Interviewer: The target is the bacterial ribonuclease VapC: MHSRVASLHARQVTGERVSPALVDTDILINFLRGRESARAFLAALSDQETPHVSVVSVAELYAGMRPSEEVATRDLIDCMVVLPITSEIAELAGRLKQETKGYALELDDCFIAATALIHSLRLATKNTRHYPFEDLDVTSPGNL

The starting minibinder is: MTEEERAEERAEFARFLMKKLIFLIATIRILIEELERAEEEGDSEEEIEEIEDKLEDVIFSAYTIYRELAEAAAQ

Predicted complex (target, then binder):
Amino acid sequence: MHSRVASLHARQVTGERVSPALVDTDILINFLRGRESARAFLAALSDQETPHVSVVSVAELYAGMRPSEEVATRDLIDCMVVLPITSEIAELAGRLKQETKGYALELDDCFIAATALIHSLRLATKNTRHYPFEDLDVTSPGNL
Amino acid sequence: MTEEERAEERAEFARFLMKKLIFLIATIRILIEELERAEEEGDSEEEIEEIEDKLEDVIFSAYTIYRELAEAAAQ
């Protein structure tokens, strides 16, 4: 077996990797509910790097989970980098909410968008229309 | 690269493998629940076999990651 450390090192040194992803709540729910497109997407992402998740999505997962999903939910969260809401993220989220009044965008979505922007992450979501921000790189399952 | 930098790179790769293993374990749990549901609901033998095949593939992937971690720890 060739060293996987050398392979990962070479890729990082060359700068060929795509930006890391922040995974939106809808993809995570679909994974927990057994949806194949979400499983395939997260599997492909996890092969390349550790995915990121906002604490907003963590809260949404626990709020909506079925009792039988608790262990899998905890494991899914544990395999990601959980990002907190900082004052900078909160300020940007508020500004985004103000800018999108015509879209009826919820503040939770603005927190997630702001997290991706502040951390220079691409946002993975099934609901690309929820994030009409020019500076935000938004992808959906199947774009990998 | 310094010895300290090389050691941190190995640690980062091990942490990456550990998180990937946790993801595969979560996948196994979901597939087992799907298999149980499919059997209870009387899904076709073909549908059940598809879930079983996915489960087998994920288990082999998890075992491979585990072996890589075990070999790294032995060094």

Designer: All structures and outcomes here come from computational predictions assessed at the binding interface, not from measurements.

Interviewer: What happens when the binder's glutamate 9 goes to serine and arginine 29 to tryptophan?

Designer: Predicted affinity decreases sharply. Glu9 hydrogen-bonded to target His9, while Arg29 lay against target Val71 and Ala72 and formed a salt bridge with Asp75. The variant has no reliable placement, so its new contacts are unknown. The starting design remains the running best.

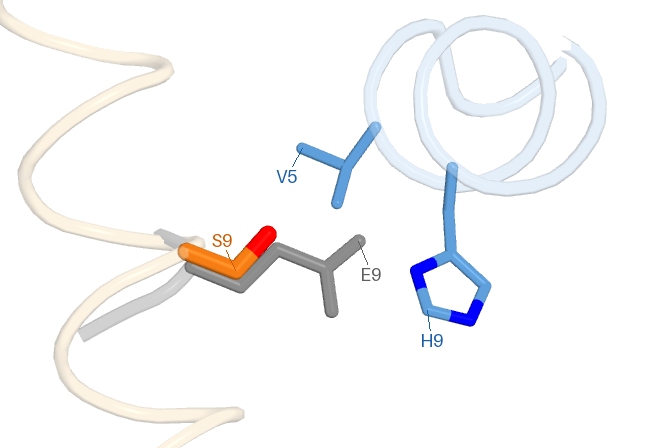
Glutamate 9 to serine, overlaid on the earlier pose near target Val5 and His9, with old side chains gray, new ones orange and target residues blue. The close-ups each come from a single predicted structure, whose polar contacts are dashed; the discussion ignores those that don't recur across predictions.

Interviewer: What about methionine 1 to glutamate, lysine 19 to leucine, glutamate 34 to phenylalanine and glutamate 68 to tryptophan?

Designer: This is expected to be a much weaker binder, with no dependable pose. Only Lys19 was substantially engaged, resting on target Thr50 and Cys79 and hydrogen-bonding to the Asp78 backbone. Leucine's side chain cannot donate that bond, a plausible cost.

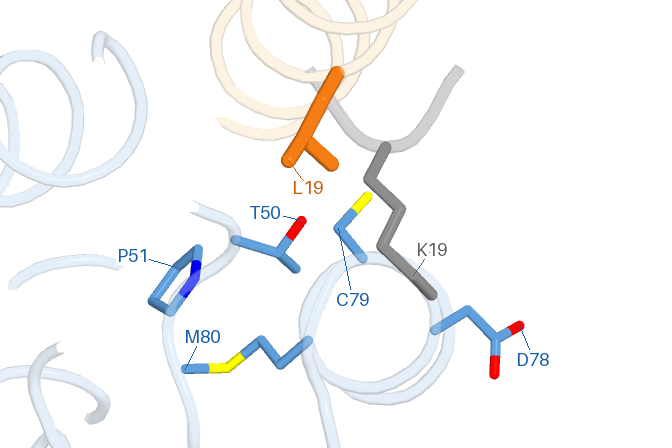
Lysine 19 to leucine, near target Thr50, Asp78 and Cys79.

Interviewer: And glutamate 9 to phenylalanine, threonine 27 to leucine, isoleucine 30 to phenylalanine and glutamate 68 to aspartate?

Designer: These are expected to hurt badly, leaving the pose uncertain. On the binder's first helix, Thr27 touched target Arg39, and Ile30 met target Phe31 and Leu32. Larger side chains may crowd that surface.

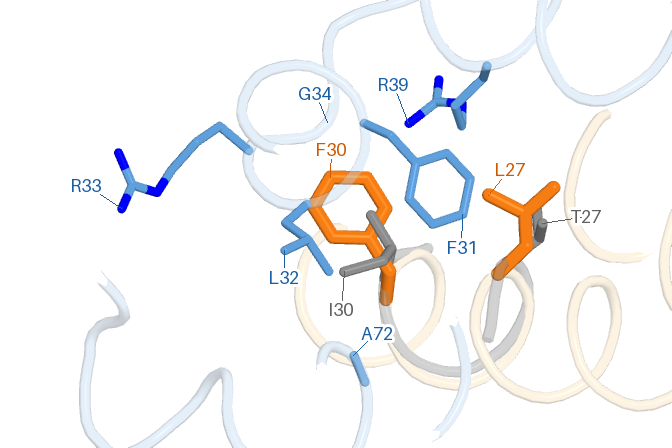
Isoleucine 30 to phenylalanine and threonine 27 to leucine, overlaid on the earlier pose near target Phe31, Leu32 and Arg39.

Interviewer: Suppose lysines 19, 20 and 54 all go to arginine?

Designer: Predicted affinity decreases steeply, although the charges are preserved. Arg20 keeps the salt bridge to target Asp47, and Arg54 the one to target Glu36. However, Arg19 lacks the bond to the target's Asp78 backbone, and binder Ile22 and Ala26 lose touch with target Asp75 and Phe31, respectively. Side-chain shape seems to matter as well as charge.

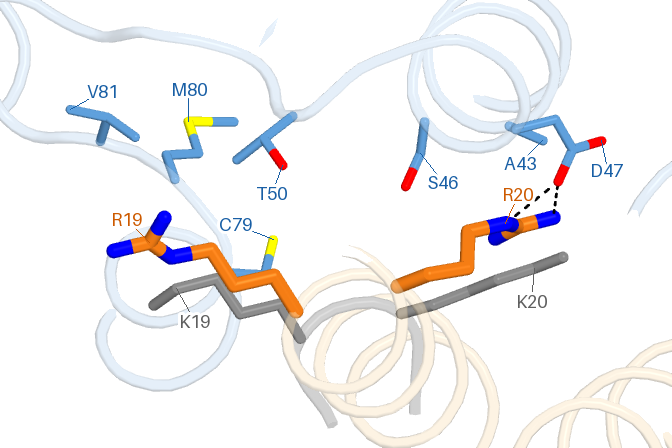
Lysines 19 and 20 to arginine, near target Ser46, Asp47, Thr50 and Cys79.

Interviewer: How about phenylalanine 13 to methionine, lysine 19 to serine and lysine 20 to tyrosine?

Designer: A far weaker binder is expected, and it docks nowhere convincingly. Phe13 had touched target Val5. The likelier costs are that serine lacks lysine's reach and that tyrosine cannot form a salt bridge with target Asp47.

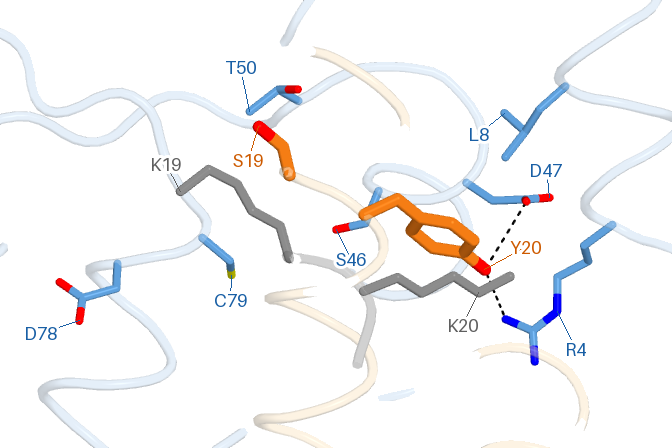
Lysine 20 to tyrosine and lysine 19 to serine, near target Asp47, Thr50 and Asp78.

Interviewer: What comes of arginine 15 to phenylalanine with threonine 27 to asparagine?

Designer: Predicted affinity increases, making this the running best. Asn27 stays against target Arg39 and adds a hydrogen bond, a natural role for an amide beside arginine. Phe15 grazes target Thr50, where Arg15 had no lasting contact. Binder Lys19 also gains a bond to the target's Met80 backbone, and binder Leu31 meets Arg39. Neither edit can be credited alone.

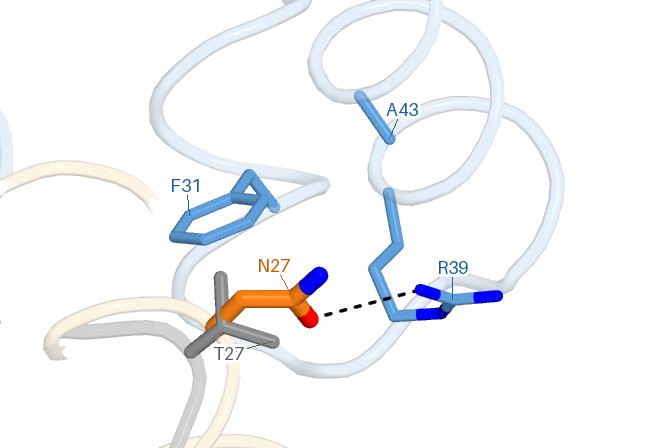
Threonine 27 to asparagine, near target Phe31, Arg39 and Ala43.

Interviewer: From there, what about lysine 19 to tryptophan, asparagine 27 to phenylalanine, isoleucine 30 to methionine and valine 58 to glutamine?

Designer: The set is expected to hurt greatly, and no trustworthy pose emerges. It removes the side chains that bonded to target Arg39 and the target backbone at Asp78 and Met80. The bulky rings replacing them may fit those polar sites poorly.

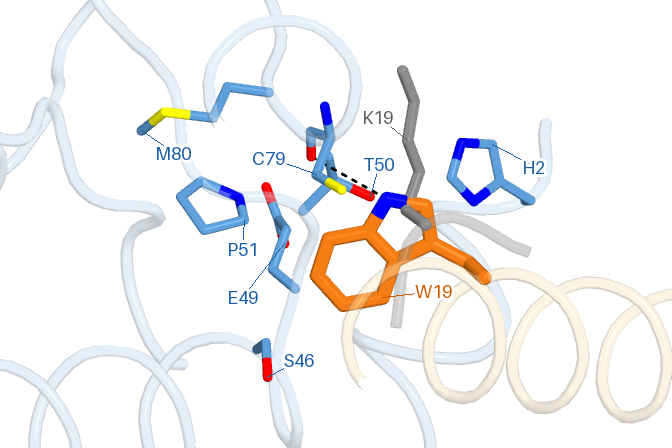
Lysine 19 to tryptophan, near target Thr50, Cys79 and Met80.

Interviewer: And phenylalanine 13 to glutamate, phenylalanine 16 to arginine, lysine 20 to leucine and alanine 26 to leucine?

Designer: This is expected to be a weaker binder, and its pose shifts. Phe16 lay against target Leu8, Gln48 and Glu49, whereas Arg16 only skims the surface. Leu20 still touches target Asp47 but loses the salt bridge. Leu26 reaches beyond target Phe31 and Asp75 to Ala72 and Leu76, yet neighbouring binder residues lose contacts, perhaps because its bulk displaces the helix.

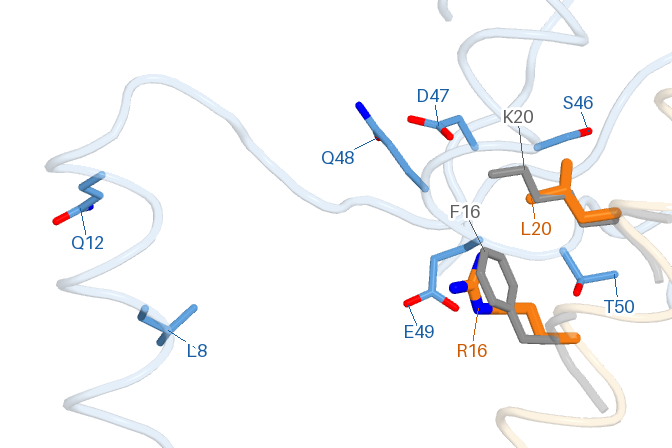
Phenylalanine 16 to arginine and lysine 20 to leucine, near target Leu8, Asp47, Gln48 and Glu49.

Interviewer: What do glutamate 12 to glutamine and isoleucine 25 to aspartate do?

Designer: They bring a large decrease in predicted affinity. Glu12 only brushed target Val5, and Ile25 target Asp75, and neither replacement holds a contact. Such small losses don't explain the drop, though Asp25 may be repelled by Asp75.

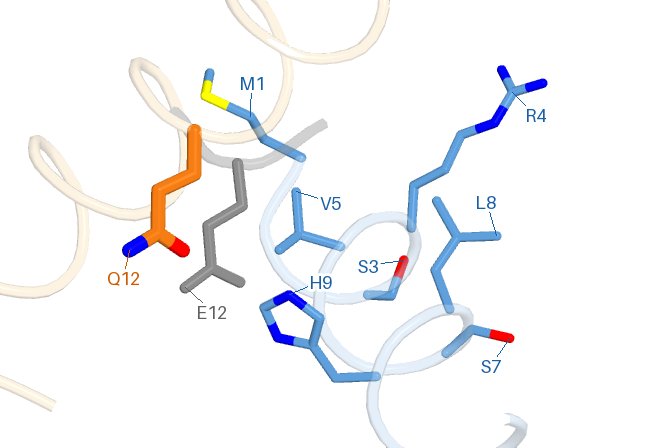
Glutamate 12 to glutamine, near target Arg4, Val5 and Leu8.

Interviewer: Consider glutamate 9 to leucine, lysine 19 to glutamate, alanine 26 to glutamate and glutamate 34 to lysine.

Designer: Expect a much weaker binder, whose position is unresolved. In the earlier pose, Glu19 would sit beside target Asp78 and Glu26 beside target Asp75. Like charges could repel at both sites, and glutamate cannot supply lysine's bonds to the backbone.

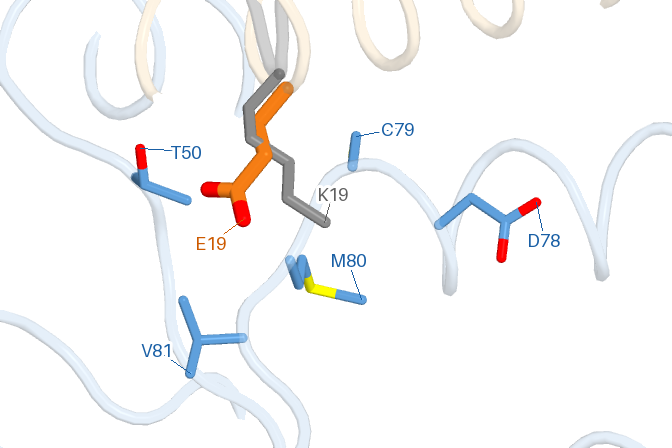
Lysine 19 to glutamate, overlaid on the earlier pose near target Asp78, Cys79 and Met80.

Interviewer: What about glutamate 12 to aspartate, phenylalanine 13 to glutamate, alanine 26 to glutamine and asparagine 27 to valine?

Designer: Predicted affinity decreases heavily, with no credible docking. Ala26 fitted against target Phe31 and Asp75, where glutamine may be too long. Valine also cannot make the hydrogen bond that Asn27 made to target Arg39.

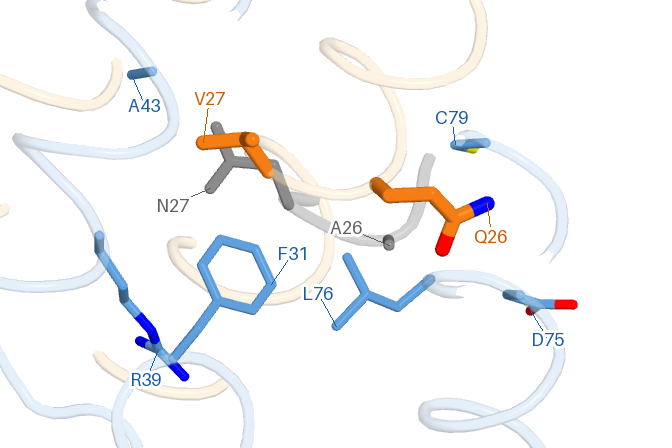
Alanine 26 to glutamine and asparagine 27 to valine, near target Phe31, Arg39 and Asp75.

Interviewer: And arginine 29 to phenylalanine, lysine 54 to asparagine and valine 58 to aspartate?

Designer: Together they are expected to hurt severely. Arg29 paired with target Asp75 and, on the second helix, Lys54 paired with target Glu36 while Val58 grazed target Arg39. Both salt bridges become impossible, but without a reliable pose the cause stays unclear.

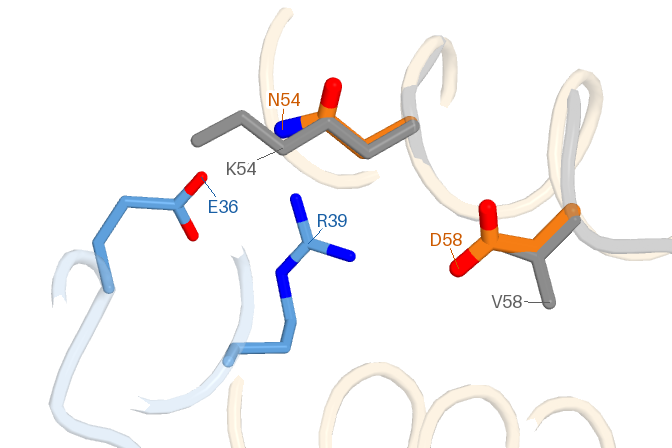
Lysine 54 to asparagine and valine 58 to aspartate, overlaid on the earlier pose near target Glu36 and Arg39.

Interviewer: How do phenylalanine 23 to tyrosine and glutamate 34 to glutamine fare?

Designer: Predicted affinity decreases a great deal. Like phenylalanine, Tyr23 nestles among target Phe31, Leu42, Ala43, Ser46 and Cys79, and it adds hydrogen bonds to the Arg39 and Ala43 backbone. Gln34 bonds to the backbone of target Gly34, which Glu34 simply touched. However, binder Asn27 loses its bond to Arg39. Burying a hydroxyl in this largely nonpolar pocket may cost more than the new bonds repay.

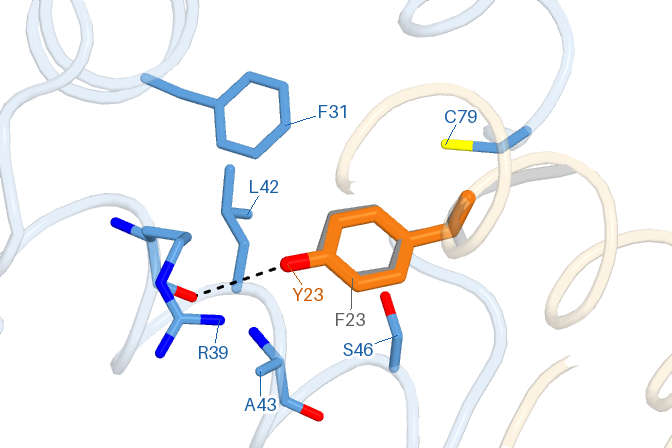
Phenylalanine 23 to tyrosine, among target Phe31, Arg39, Leu42, Ala43, Ser46 and Cys79.

Interviewer: What about asparagine 27 to histidine, arginine 29 to histidine and glutamate 34 to leucine?

Designer: This is expected to be a stronger binder and becomes the running best. His27 keeps the hydrogen bond to target Arg39 and adds contact with target Phe31, so its polar ring may suit both neighbours. Leu34 still touches target Gly34. His29 retains target Ala72 but gives up Val71 and the Asp75 salt bridge, and binder Lys54 loses its bridge to target Glu36. Apparently neither bridge is essential.

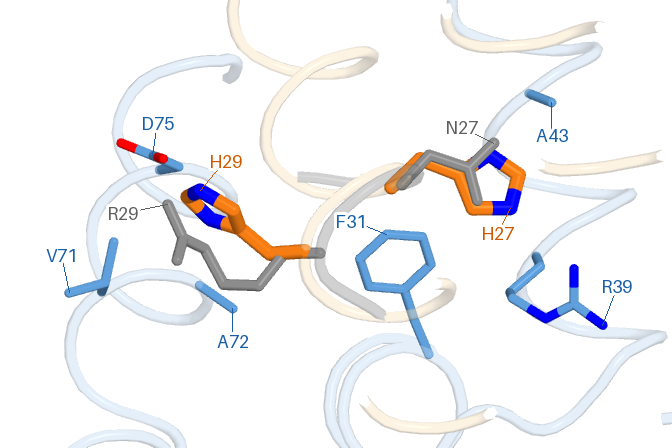
Asparagine 27 and arginine 29 to histidine, near target Phe31, Arg39, Ala72 and Asp75.

Interviewer: Now take glutamate 12 to tryptophan, lysine 19 to tyrosine, alanine 26 to phenylalanine and glutamate 68 to serine.

Designer: These are expected to hurt considerably, and the binder cannot be placed with confidence. Glu12 and Glu68 had no lasting contacts, so suspicion falls on the rings replacing Lys19, with its bonds to the target backbone, and little Ala26, against target Phe31.

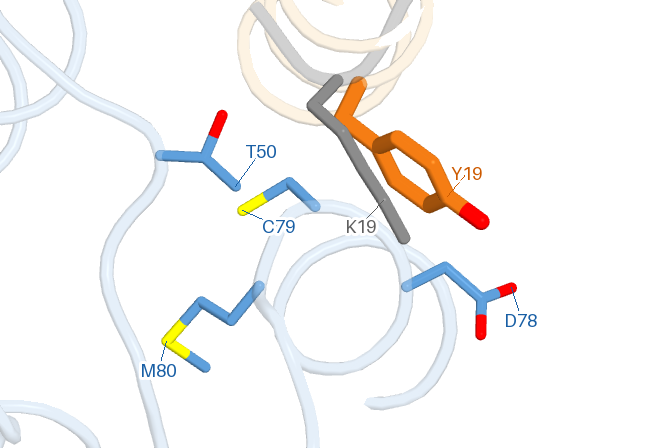
Lysine 19 to tyrosine, overlaid on the earlier pose near target Thr50, Asp78 and Met80.

Interviewer: And phenylalanine 15 to tyrosine, phenylalanine 16 to valine, glutamate 33 to aspartate and glutamate 68 to tyrosine?

Designer: Predicted affinity decreases markedly as the pose moves. Tyr15 loses the contact Phe15 had with target Val81. Val16 no longer covers target Gln48 and Glu49, perhaps because it is too small, and binder Lys20 parts from target Asp47. Tyr68 does reach target Val5, evidently without making up the difference.

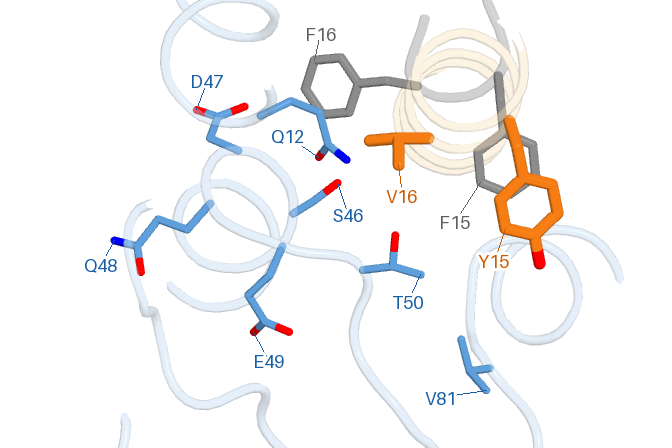
Phenylalanine 16 to valine and phenylalanine 15 to tyrosine, near target Gln48, Glu49 and Val81.

Interviewer: What follows from glutamate 12 to isoleucine, phenylalanine 15 to tyrosine, lysine 19 to glutamate and leucine 31 to threonine?

Designer: A far weaker binder is expected, with no settled pose. Glu19 again puts negative charge where lysine bonded to the target backbone at Asp78 and Met80. That is a plausible cause, though the accompanying edits may contribute.

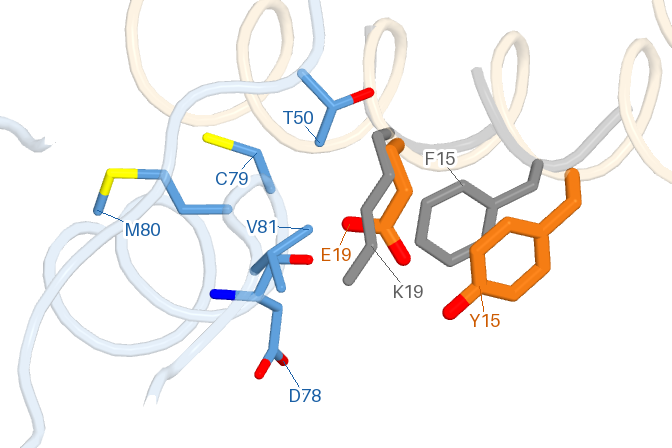
Lysine 19 to glutamate and phenylalanine 15 to tyrosine, overlaid on the earlier pose near target Asp78, Met80 and Val81.

Interviewer: How about phenylalanine 13 to arginine, isoleucine 25 to serine, isoleucine 30 to valine and lysine 54 to glutamate?

Designer: These are expected to help, and the variant becomes the running best. Ser25 hydrogen-bonds to target Asp75, which isoleucine only brushed. Val30 holds target Phe31 and Leu32 with less bulk, while position 13 stays out of contact. Glu54 forms a salt bridge with target Arg39, whose charge lysine shared. His27 lets go of Arg39, but binder Leu31 returns to it, Ala26 reaches target Leu76, and Glu33 bonds to target Ser68. Better charge pairing and a closer fit may both contribute.

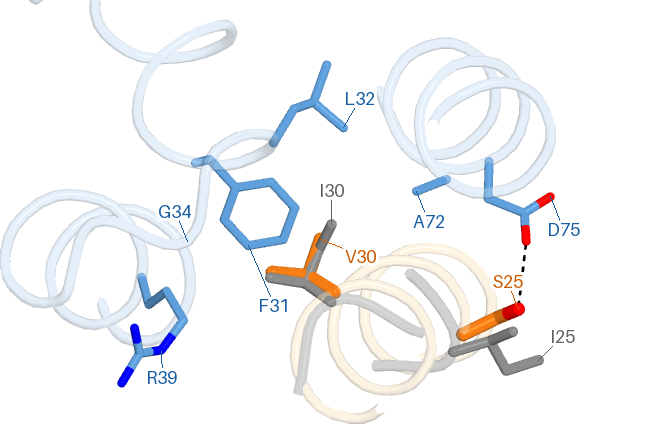
Isoleucine 30 to valine and isoleucine 25 to serine, near target Phe31, Leu32 and Asp75.

Interviewer: Which design is best overall?

Designer: That one, which is expected to be a much stronger binder than the start and has a confidently predicted interface. It carries forward Arg13, Phe15, Ser25, His27, His29, Val30, Leu34 and Glu54.

Its sequence is: MTEEERAEERAERAFFLMKKLIFLSAHIHVLIELLERAEEEGDSEEEIEEIEDELEDVIFSAYTIYRELAEAAAQ

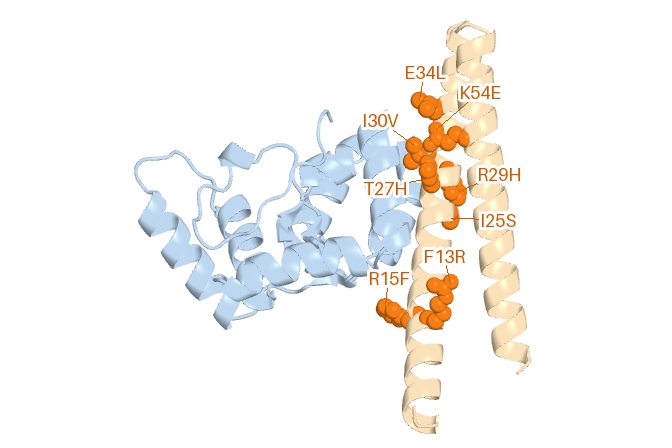
The final complex, with the target pale blue, the binder pale orange and side chains that differ from the start as orange spheres.

Interviewer: So what does this target want from a binder?

Designer: Edits always came in groups, so individual preferences are inferred. The predictions favor an interface carried by the first helix, with nonpolar side chains of the right size. Phe23 fills the pocket around target Phe31, Leu42 and Cys79, and Phe16 covers target Gln48 and Glu49. Ile22 rests on target Asp75, Asp78 and Cys79, while small Ala26 and compact Val30 sit against target Phe31.

Around that core, they favor lysine at 19 for the target's Asp78 backbone, lysine at 20 for target Asp47, and a neutral hydrogen-bond donor at 25 for target Asp75. Histidine suits 27, against target Phe31, and 29, against target Val71 and Ala72. Glu33 serves target Ser68, while Leu31 and an acidic residue at 54 engage target Arg39.

They disfavor replacing Phe16, Lys19 or Lys20, adding a hydroxyl at 23, enlarging 26, or putting phenylalanine at 27, 29 or 30. Acidic side chains facing the target's Asp75 and Asp78 also look best avoided.